User: What is the target, and where does the binder sit on it?

Reply: The target is a bacterial transcription regulator PadR N-terminal domain-containing protein. The site is a mostly helical surface with both nonpolar and charged side chains. All structures and outcomes here are computed rather than measured, with each effect judged from a predicted interface.

User: Here is the target: MPGRRGWRGSGGSRRRINRFLEPCLLLLLHRGESYGYQLLENLERFGFSDSPADSSTIYRILRSLEDGEFVTSRWTEGDSGPARRVYSLTGRGDVYLKMWVKDLRETDRILHCFFSEYSSHMELHRADENGRN

Here is the starting minibinder, 65 residues long: HSSSSSSSIEELRRMAEELLASFEEKRRKLKEDMRRGDIDPEEGEELLADVEGNINLSREFLASL

Predicted complex (target, then binder):
Amino acid sequence: MPGRRGWRGSGGSRRRINRFLEPCLLLLLHRGESYGYQLLENLERFGFSDSPADSSTIYRILRSLEDGEFVTSRWTEGDSGPARRVYSLTGRGDVYLKMWVKDLRETDRILHCFFSEYSSHMELHRADENGRN
Amino acid sequence: HSSSSSSSIEELRRMAEELLASFEEKRRKLKEDMRRGDIDPEEGEELLADVEGNINLSREFLASL
Repeated sequence: MPGRRGWRGSGGSRRRINRFLEPCLLLLLHRGESYGYQLLENLERFGFSDSPADSSTIYRILRSLEDGEFVTSRWTEGDSGPARRVYSLTGRGDVYLKMWVKDLRETDRILHCFFSEYSSHMELHRADENGRN
Repeated sequence: HSSSSSSSIEELRRMAEELLASFEEKRRKLKEDMRRGDIDPEEGEELLADVEGNINLSREFLASL
């Protein structure tokens, strides 16, 4: 089949990143209430190699979190600009964050085990090659 | 001082049980919407995977308490 690109998997990759954005946003709000633009800026702290999502995606996720009552928001008066929406974590959101932390710790443990197995395999392979000298 | 800790854990468990029930209801409604054709099938499957993930999160969390 000529000319067919296999990039259709990128939708799945973007899906996984979007789901991880929920606990990131909840964690940022655990530190205190924030404007949407501050949340966008502070997402960079989670080590994404590229921008994790555009602003429309982030605001859609915030809307979803608010619909689930994990987050609330209110308008604030702007002194030198338009009124801005301030987001806050709810008690329900704090519990949801704790659930995510539990799950993410388990994922981290599993990934650590995978990398340990890979390193052990590569050390055995390297030792085998060096043994020829 | 431990009684305060126990009261916190009971409240945490109650809130987590409510969240699990909420996610299970969301799954039920999503399956209804998908069955009616009220949502794009590909989008429906992705949303279903997300809510199933949240149900699993909730169950694992409750089991750890």

How do they meet?

Reply: On binder helix 1, Leu12, Met15, Leu19, Ser22 and Phe23 cover target Phe70, Arg92, Val95, Tyr96 and Met99. Helix 2 runs from target Arg15 and Arg19 across Tyr96 and Met99 to Lys102. Each step mutates the parent, the best binder so far, and is compared with it.

User: Is the interaction likely to be reinforced by E60W?

Reply: No, likely undermined, so the parent stays. Binder Glu60, on helix 2, only grazes target Lys102, and tryptophan merely brushes target Arg5, Lys102 and Asp103. Binder Ser64 gains a hydrogen bond to that lysine, so the contacts don't readily explain the decline.

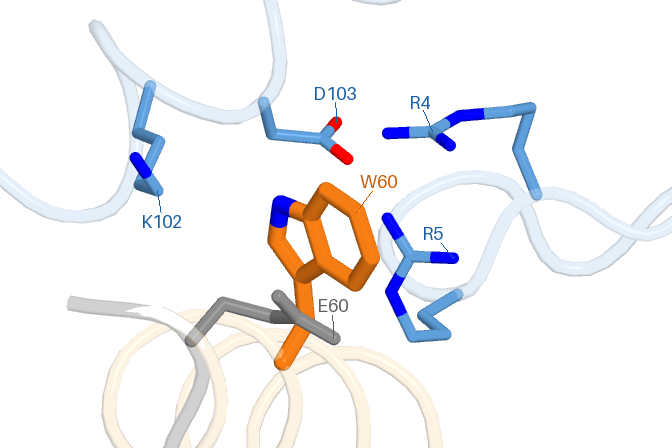
E60W is shown near target Arg5, Lys102 and Asp103, with the old side chain gray, the new one orange and target residues blue. Only one of the repeated predictions is pictured each time, with dashes for its possible hydrogen bonds; the text goes by what most predictions agree on, which may be fewer bonds.

User: True or false: relative to the parent, S64I would favor binding.

Reply: False; predicted binding is about the same, and the mutation isn't kept. At the end of binder helix 2, isoleucine rests against target Lys102 as serine does. Binder Glu60 gains a salt bridge to that lysine, while binder Glu46 loses its packing against target Arg15.

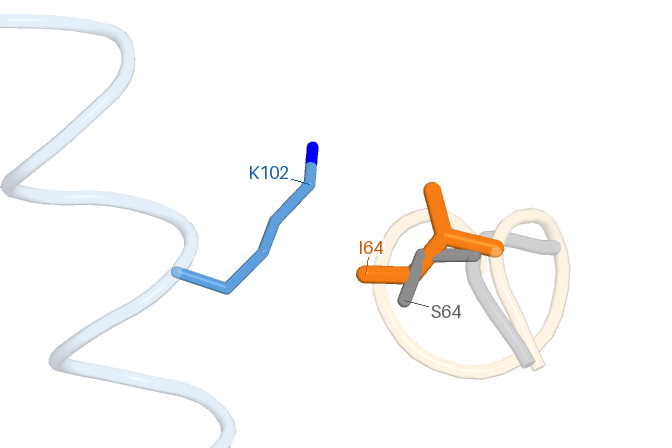
S64I is shown beside target Lys102.

User: Could you say whether S58N is favorable for binding?

Reply: No, it is predicted to be highly unfavorable and is dropped. Binder Ser58, on helix 2, lies against target Met99, and with asparagine the binder cannot be placed reliably. This spot may have room only for a small side chain.

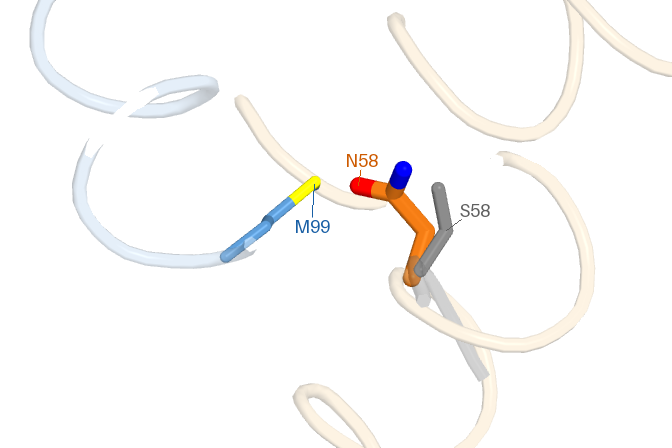
S58N is overlaid on the parent's pose beside target Met99.

User: How would you characterize the impact of E18W on the bound state?

Reply: The modeled bound state is greatly destabilized, so the parent stands. Binder Glu18, on helix 1, hardly reaches target Arg92. Tryptophan lies against that arginine, but binder Leu19 loses its packing there and binder Ser22 its hydrogen bond. The bulky ring seems to gain its contact at its neighbors' expense.

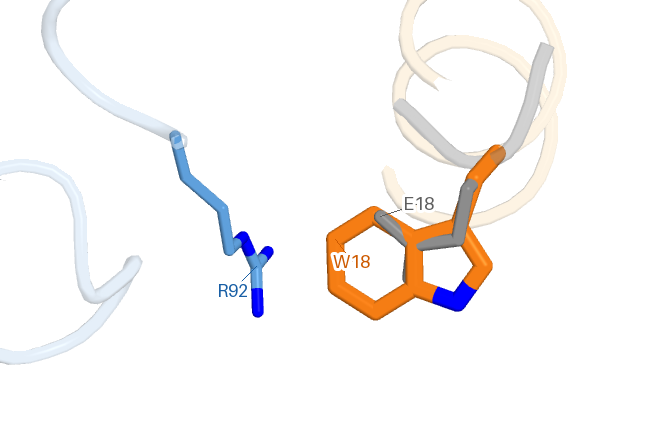
E18W is shown beside target Arg92.

User: How does binding shift, if at all, with F23Y, D50H and F61H?

Reply: Predicted binding shifts sharply downward, and none is kept. In the parent, Phe23 contacts target Phe70 and Tyr96, Asp50 makes a backbone hydrogen bond to target Arg19, and Phe61 covers target Lys98, Met99 and Lys102. The variant has no dependable pose. More polar rings may suit those packing sites poorly, but no single mutation can be blamed.

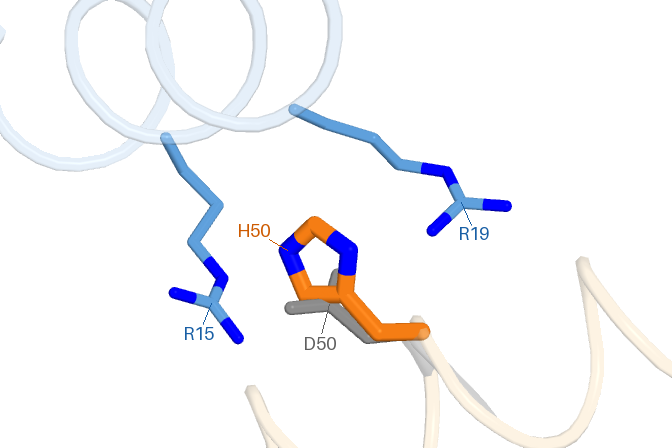
D50H is overlaid on the parent's pose near target Arg15 and Arg19.

User: Tag S58P as better, worse or a tie.

Reply: Worse, by a wide predicted margin, so serine stays. No convincing complex emerges once proline replaces the serine facing target Met99. Proline lacks the backbone amide hydrogen that a helix relies on, so it may distort binder helix 2.

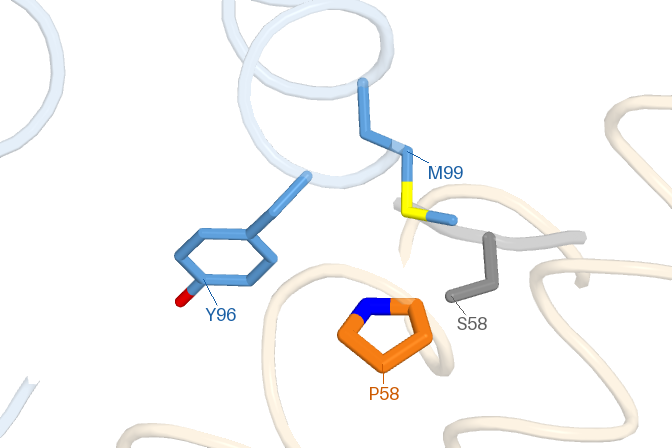
S58P is shown with target Tyr96 and Met99.

User: Are N54I, L57W and F61M together likely to reinforce the interaction?

Reply: No, they likely undermine it severely and are discarded. On the parent's helix 2, Asn54 hydrogen-bonds to target Arg19 and Tyr96, Leu57 meets target Met99, Trp100 and Asp103, and Phe61 adds aromatic packing. The variant's placement is uncertain. Isoleucine cannot make side-chain hydrogen bonds, tryptophan adds bulk and methionine removes a ring, any of which could matter.

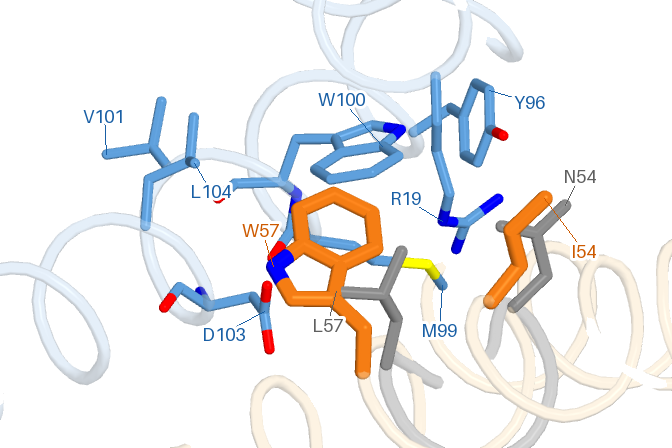
L57W and N54I are overlaid on the parent's pose near target Arg19, Tyr96, Met99 and Trp100.

User: True or false: combining E46D, D50E and S58D would favor binding.

Reply: False; it is expected to disfavor binding strongly, so the parent remains. Binder Asp46 turns packing against target Arg15 into a salt bridge. However, binder Glu50 gives up the backbone hydrogen bond to target Arg19 and approaches the like-charged target Glu22. Binder Asp58 puts a charge against nonpolar target Met99, and binder Leu12 loses target Val95. Together these costs plausibly outweigh the bridge.

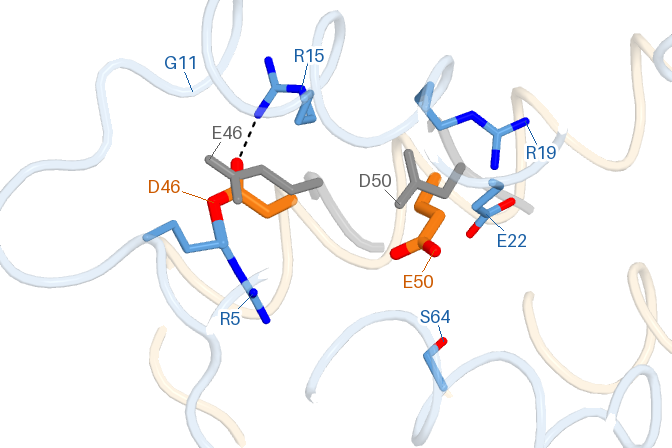
E46D and D50E are shown with target Arg15, Arg19 and Glu22.

User: Is L57M a favorable change for binding?

Reply: Yes, it is predicted to be favorable, and this variant becomes the parent. Binder Met57 keeps leucine's contacts with target Met99, Trp100 and Asp103 and adds target Tyr96. Its longer, flexible, unbranched side chain probably reaches that ring without crowding the others.

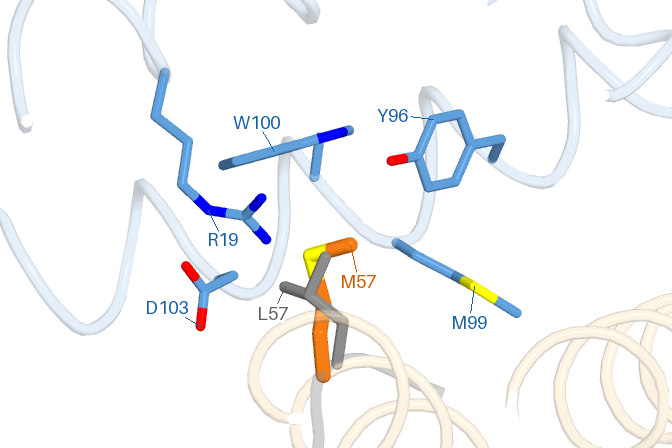
L57M is shown with target Tyr96, Met99, Trp100 and Asp103.

User: What do M15K, A16R and M57A do to the bound state?

Reply: They heavily destabilize it in the prediction and aren't kept. In the parent, Met15 lies against target Gly91 and Val95, Ala16 skims target Val95 and Met99, and Met57 spans target Tyr96, Met99, Trp100 and Asp103. No trustworthy pose remains. New charges beside nonpolar surface, the packing lost with alanine, or both could be responsible.

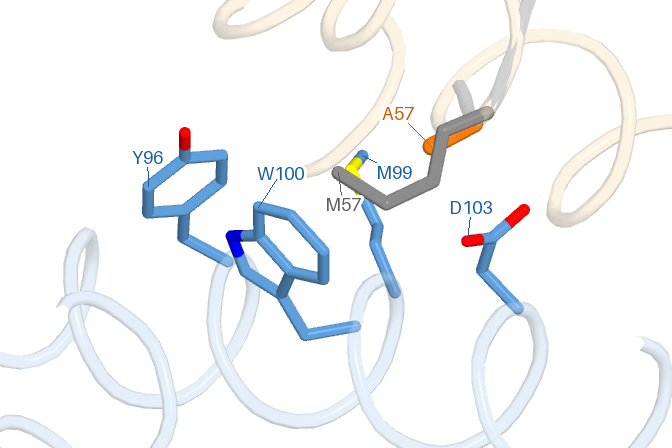
M57A is overlaid on the parent's pose near target Tyr96, Met99, Trp100 and Asp103.

User: Does binding shift with M57F?

Reply: It shifts far downward in the prediction, so methionine stays. The variant cannot be positioned with confidence. A rigid ring presumably fits poorly where the flexible methionine lies among target Tyr96, Met99, Trp100 and Asp103, suggesting that shape matters as well as hydrophobicity.

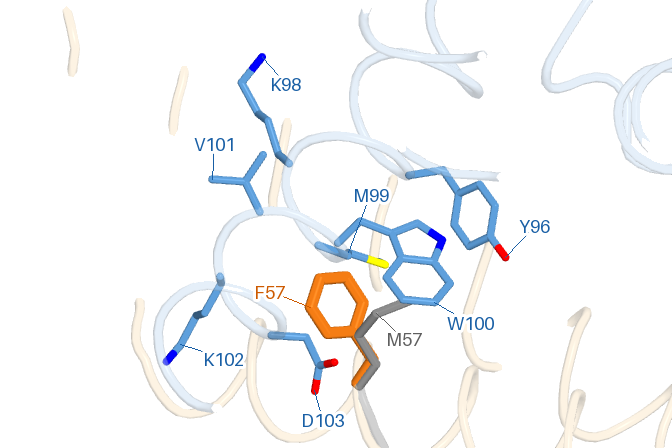
M57F is overlaid on the parent's pose near target Tyr96, Met99, Trp100 and Asp103.

User: Better, worse or a tie: L19E with E43Y and D50E?

Reply: Far worse, as computed, and all are dropped. In this parent, Leu19 nestles among target Phe70, Arg92, Val95 and Met99, Glu43 has no stable partner, and Asp50 forms a salt bridge with target Arg19. The variant finds no reliable placement. Burying glutamate at binder position 19 is a plausible cost, though this step doesn't isolate it.

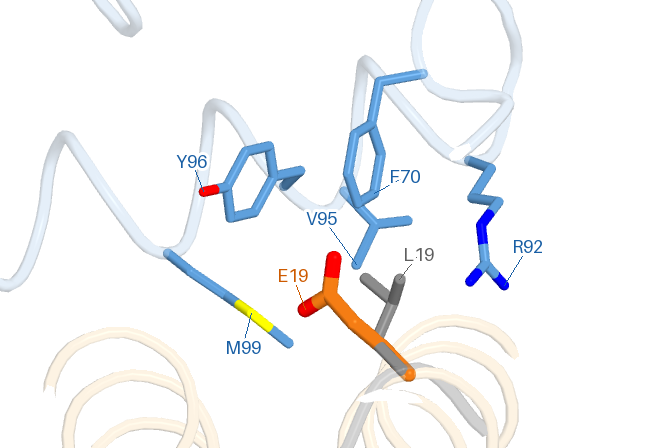
L19E is overlaid on the parent's pose among target Phe70, Arg92, Val95 and Met99.

User: Is the interaction likely to be reinforced by S7A, E18D and L19I?

Reply: Yes, likely reinforced, and all three enter the parent. Binder Asp18 forms a salt bridge with target Arg92 that glutamate lacks, while binder Ile19 keeps leucine's partners. Binder position 7 makes no lasting contact either way. Binder Met15 gains packing against target Arg92, and binder Asn54 loses packing against target Tyr96. The bridge may explain the gain, but the mutations aren't separated.

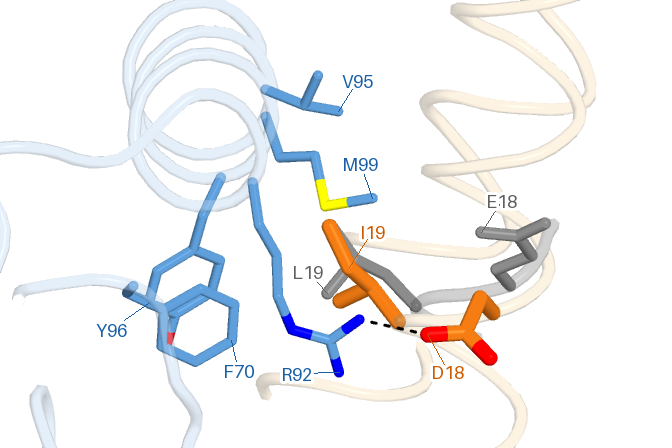
L19I and E18D are shown with target Phe70, Arg92, Val95 and Met99.

User: True or false: F23A would favor binding.

Reply: False; it is predicted to disfavor binding, so phenylalanine stays. Binder Phe23, on helix 1, meets the rings of target Phe70 and Tyr96, whereas alanine holds no steady contact. Binder Ile19 picks up that tyrosine, apparently without making up for the lost aromatic packing.

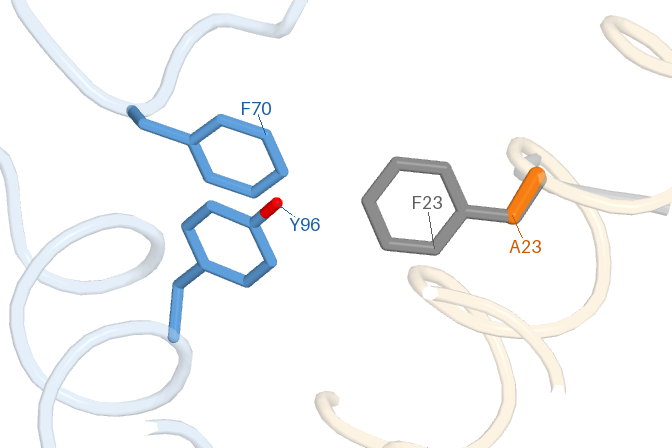
F23A is shown with target Phe70 and Tyr96.

User: Would you call N54S favorable for binding?

Reply: It is roughly neutral in the prediction, and the parent keeps asparagine. Binder Ser54 preserves the hydrogen bonds to target Arg19 and Tyr96, which suggests that either compact polar side chain can do this job.

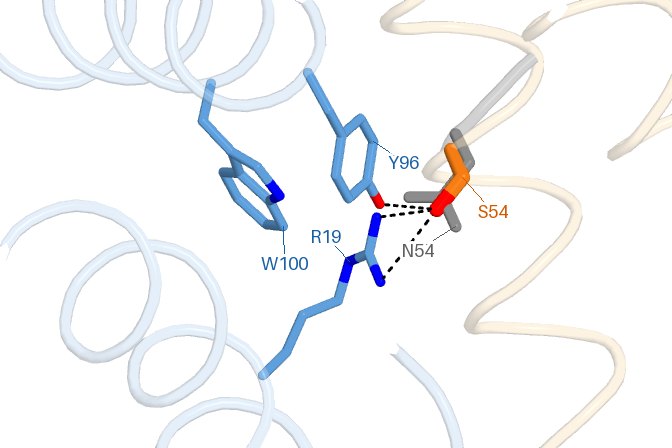
N54S is shown with target Arg19, Tyr96 and Trp100.

User: How do A16S, S22G and E46D affect the bound state?

Reply: The modeled bound state is essentially unaltered, and the parent stands. Binder Ser16 skims target Val95 and Met99 as alanine does. Binder Gly22 loses serine's hydrogen bond to target Arg92. Binder Asp46 replaces a glancing contact with target Arg15 with packing, a salt bridge and a backbone hydrogen bond. Gain and loss may cancel, or both may be small.

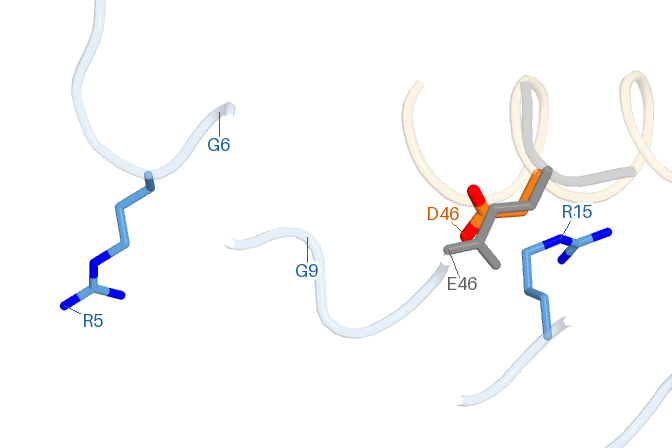
E46D is shown with target Arg5 and Arg15.

User: Which way, if any, does binding shift with E42Y, E46F and E60D?

Reply: Predicted binding doesn't appreciably shift, so none is carried forward. Binder position 42 still lacks a steady partner, while binder Phe46 leans on target Arg15, which glutamate only grazes. Binder Asp60 escapes the nearby negative charge of target Asp103 and brushes target Lys102, and binder Asp50 gains a salt bridge to target Arg19. These contacts don't explain the lack of benefit.

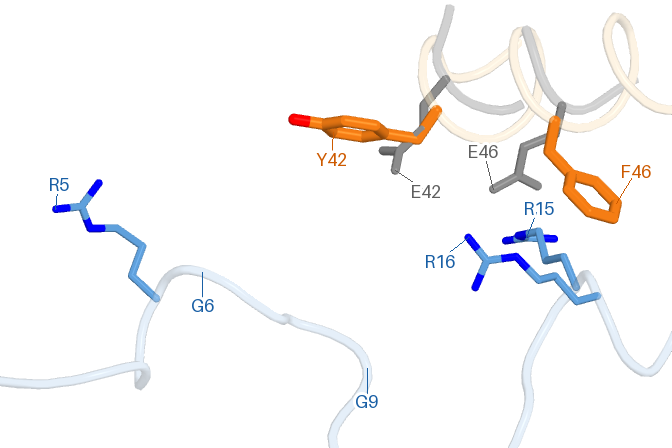
E46F and E42Y are shown with target Arg5, Arg15 and Arg16.

User: Tag the combination of D18T, E46D and N54S as better, worse or a tie.

Reply: A predicted tie, leaving the parent in place. Binder Thr18 trades the salt bridge with target Arg92 for a hydrogen bond. Binder Asp46 gains packing and a salt bridge with target Arg15, and binder Ser54 retains asparagine's hydrogen bonds. These polar contacts seem to tolerate some exchange.

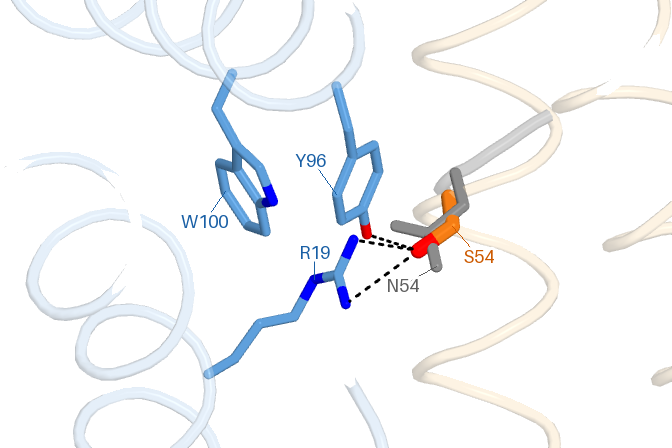
N54S is shown beside target Arg19, Tyr96 and Trp100.

User: Are I19L, N54Y and M57F likely to reinforce the interaction?

Reply: No, they likely undermine it greatly and aren't kept. Binder Tyr54 hydrogen-bonds to target Glu22 and Ser64 instead of Arg19 and Tyr96, and lies against target Phe70 and Tyr96. Binder Phe57 adds target Arg19, and the whole binder shifts, perhaps to accommodate the rings. Despite new contacts with target Asp67 and Gly68, binder Leu12 and Leu19 lose target Val95, while binder Met15 and Asp18 lose their hold on target Arg92.

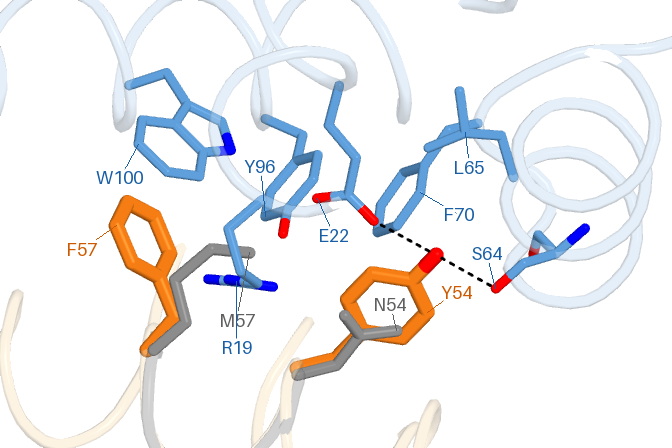
M57F and N54Y are shown near target Arg19, Glu22, Ser64 and Tyr96, with the parent overlaid on the new pose.

User: Which design is best overall?

Reply: The one carrying S7A, E18D, L19I and L57M. It is predicted to bind far better than the start, with a confidently modeled interface.

Its sequence is: HSSSSSASIEELRRMAEDILASFEEKRRKLKEDMRRGDIDPEEGEELLADVEGNINMSREFLASL

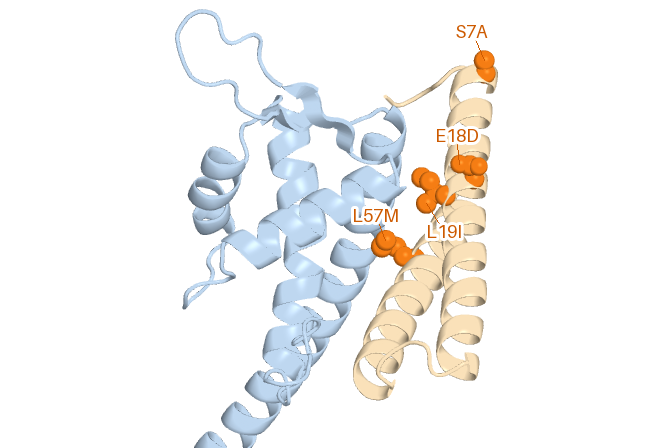
The final complex shows the target in pale blue and the binder in pale orange, with side chains changed from the start as orange spheres.

User: What does this target want from a binder?

Reply: The predictions favor close nonpolar packing over target Phe70, Val95, Tyr96, Met99 and Trp100. On the binder, that means a branched aliphatic residue at 19, phenylalanine at 23 and flexible methionine at 57. Binder Leu12, Met15 and Phe61 extend this surface, though their individual contributions are untested.

Around it, the predictions favor compact polar binder residues: aspartate or perhaps threonine at 18 facing target Arg92, asparagine or serine at 54 facing target Arg19 and Tyr96, and serine at 58 against target Met99. Binder positions 46 and 64 appear more forgiving.

They disfavor tryptophan at binder positions 18 and 60, a ring at 57, alanine at 23, and asparagine or proline at 58. Combined mutations also suggest, less firmly, keeping charges off the nonpolar patch and acidic side chains away from target Glu22.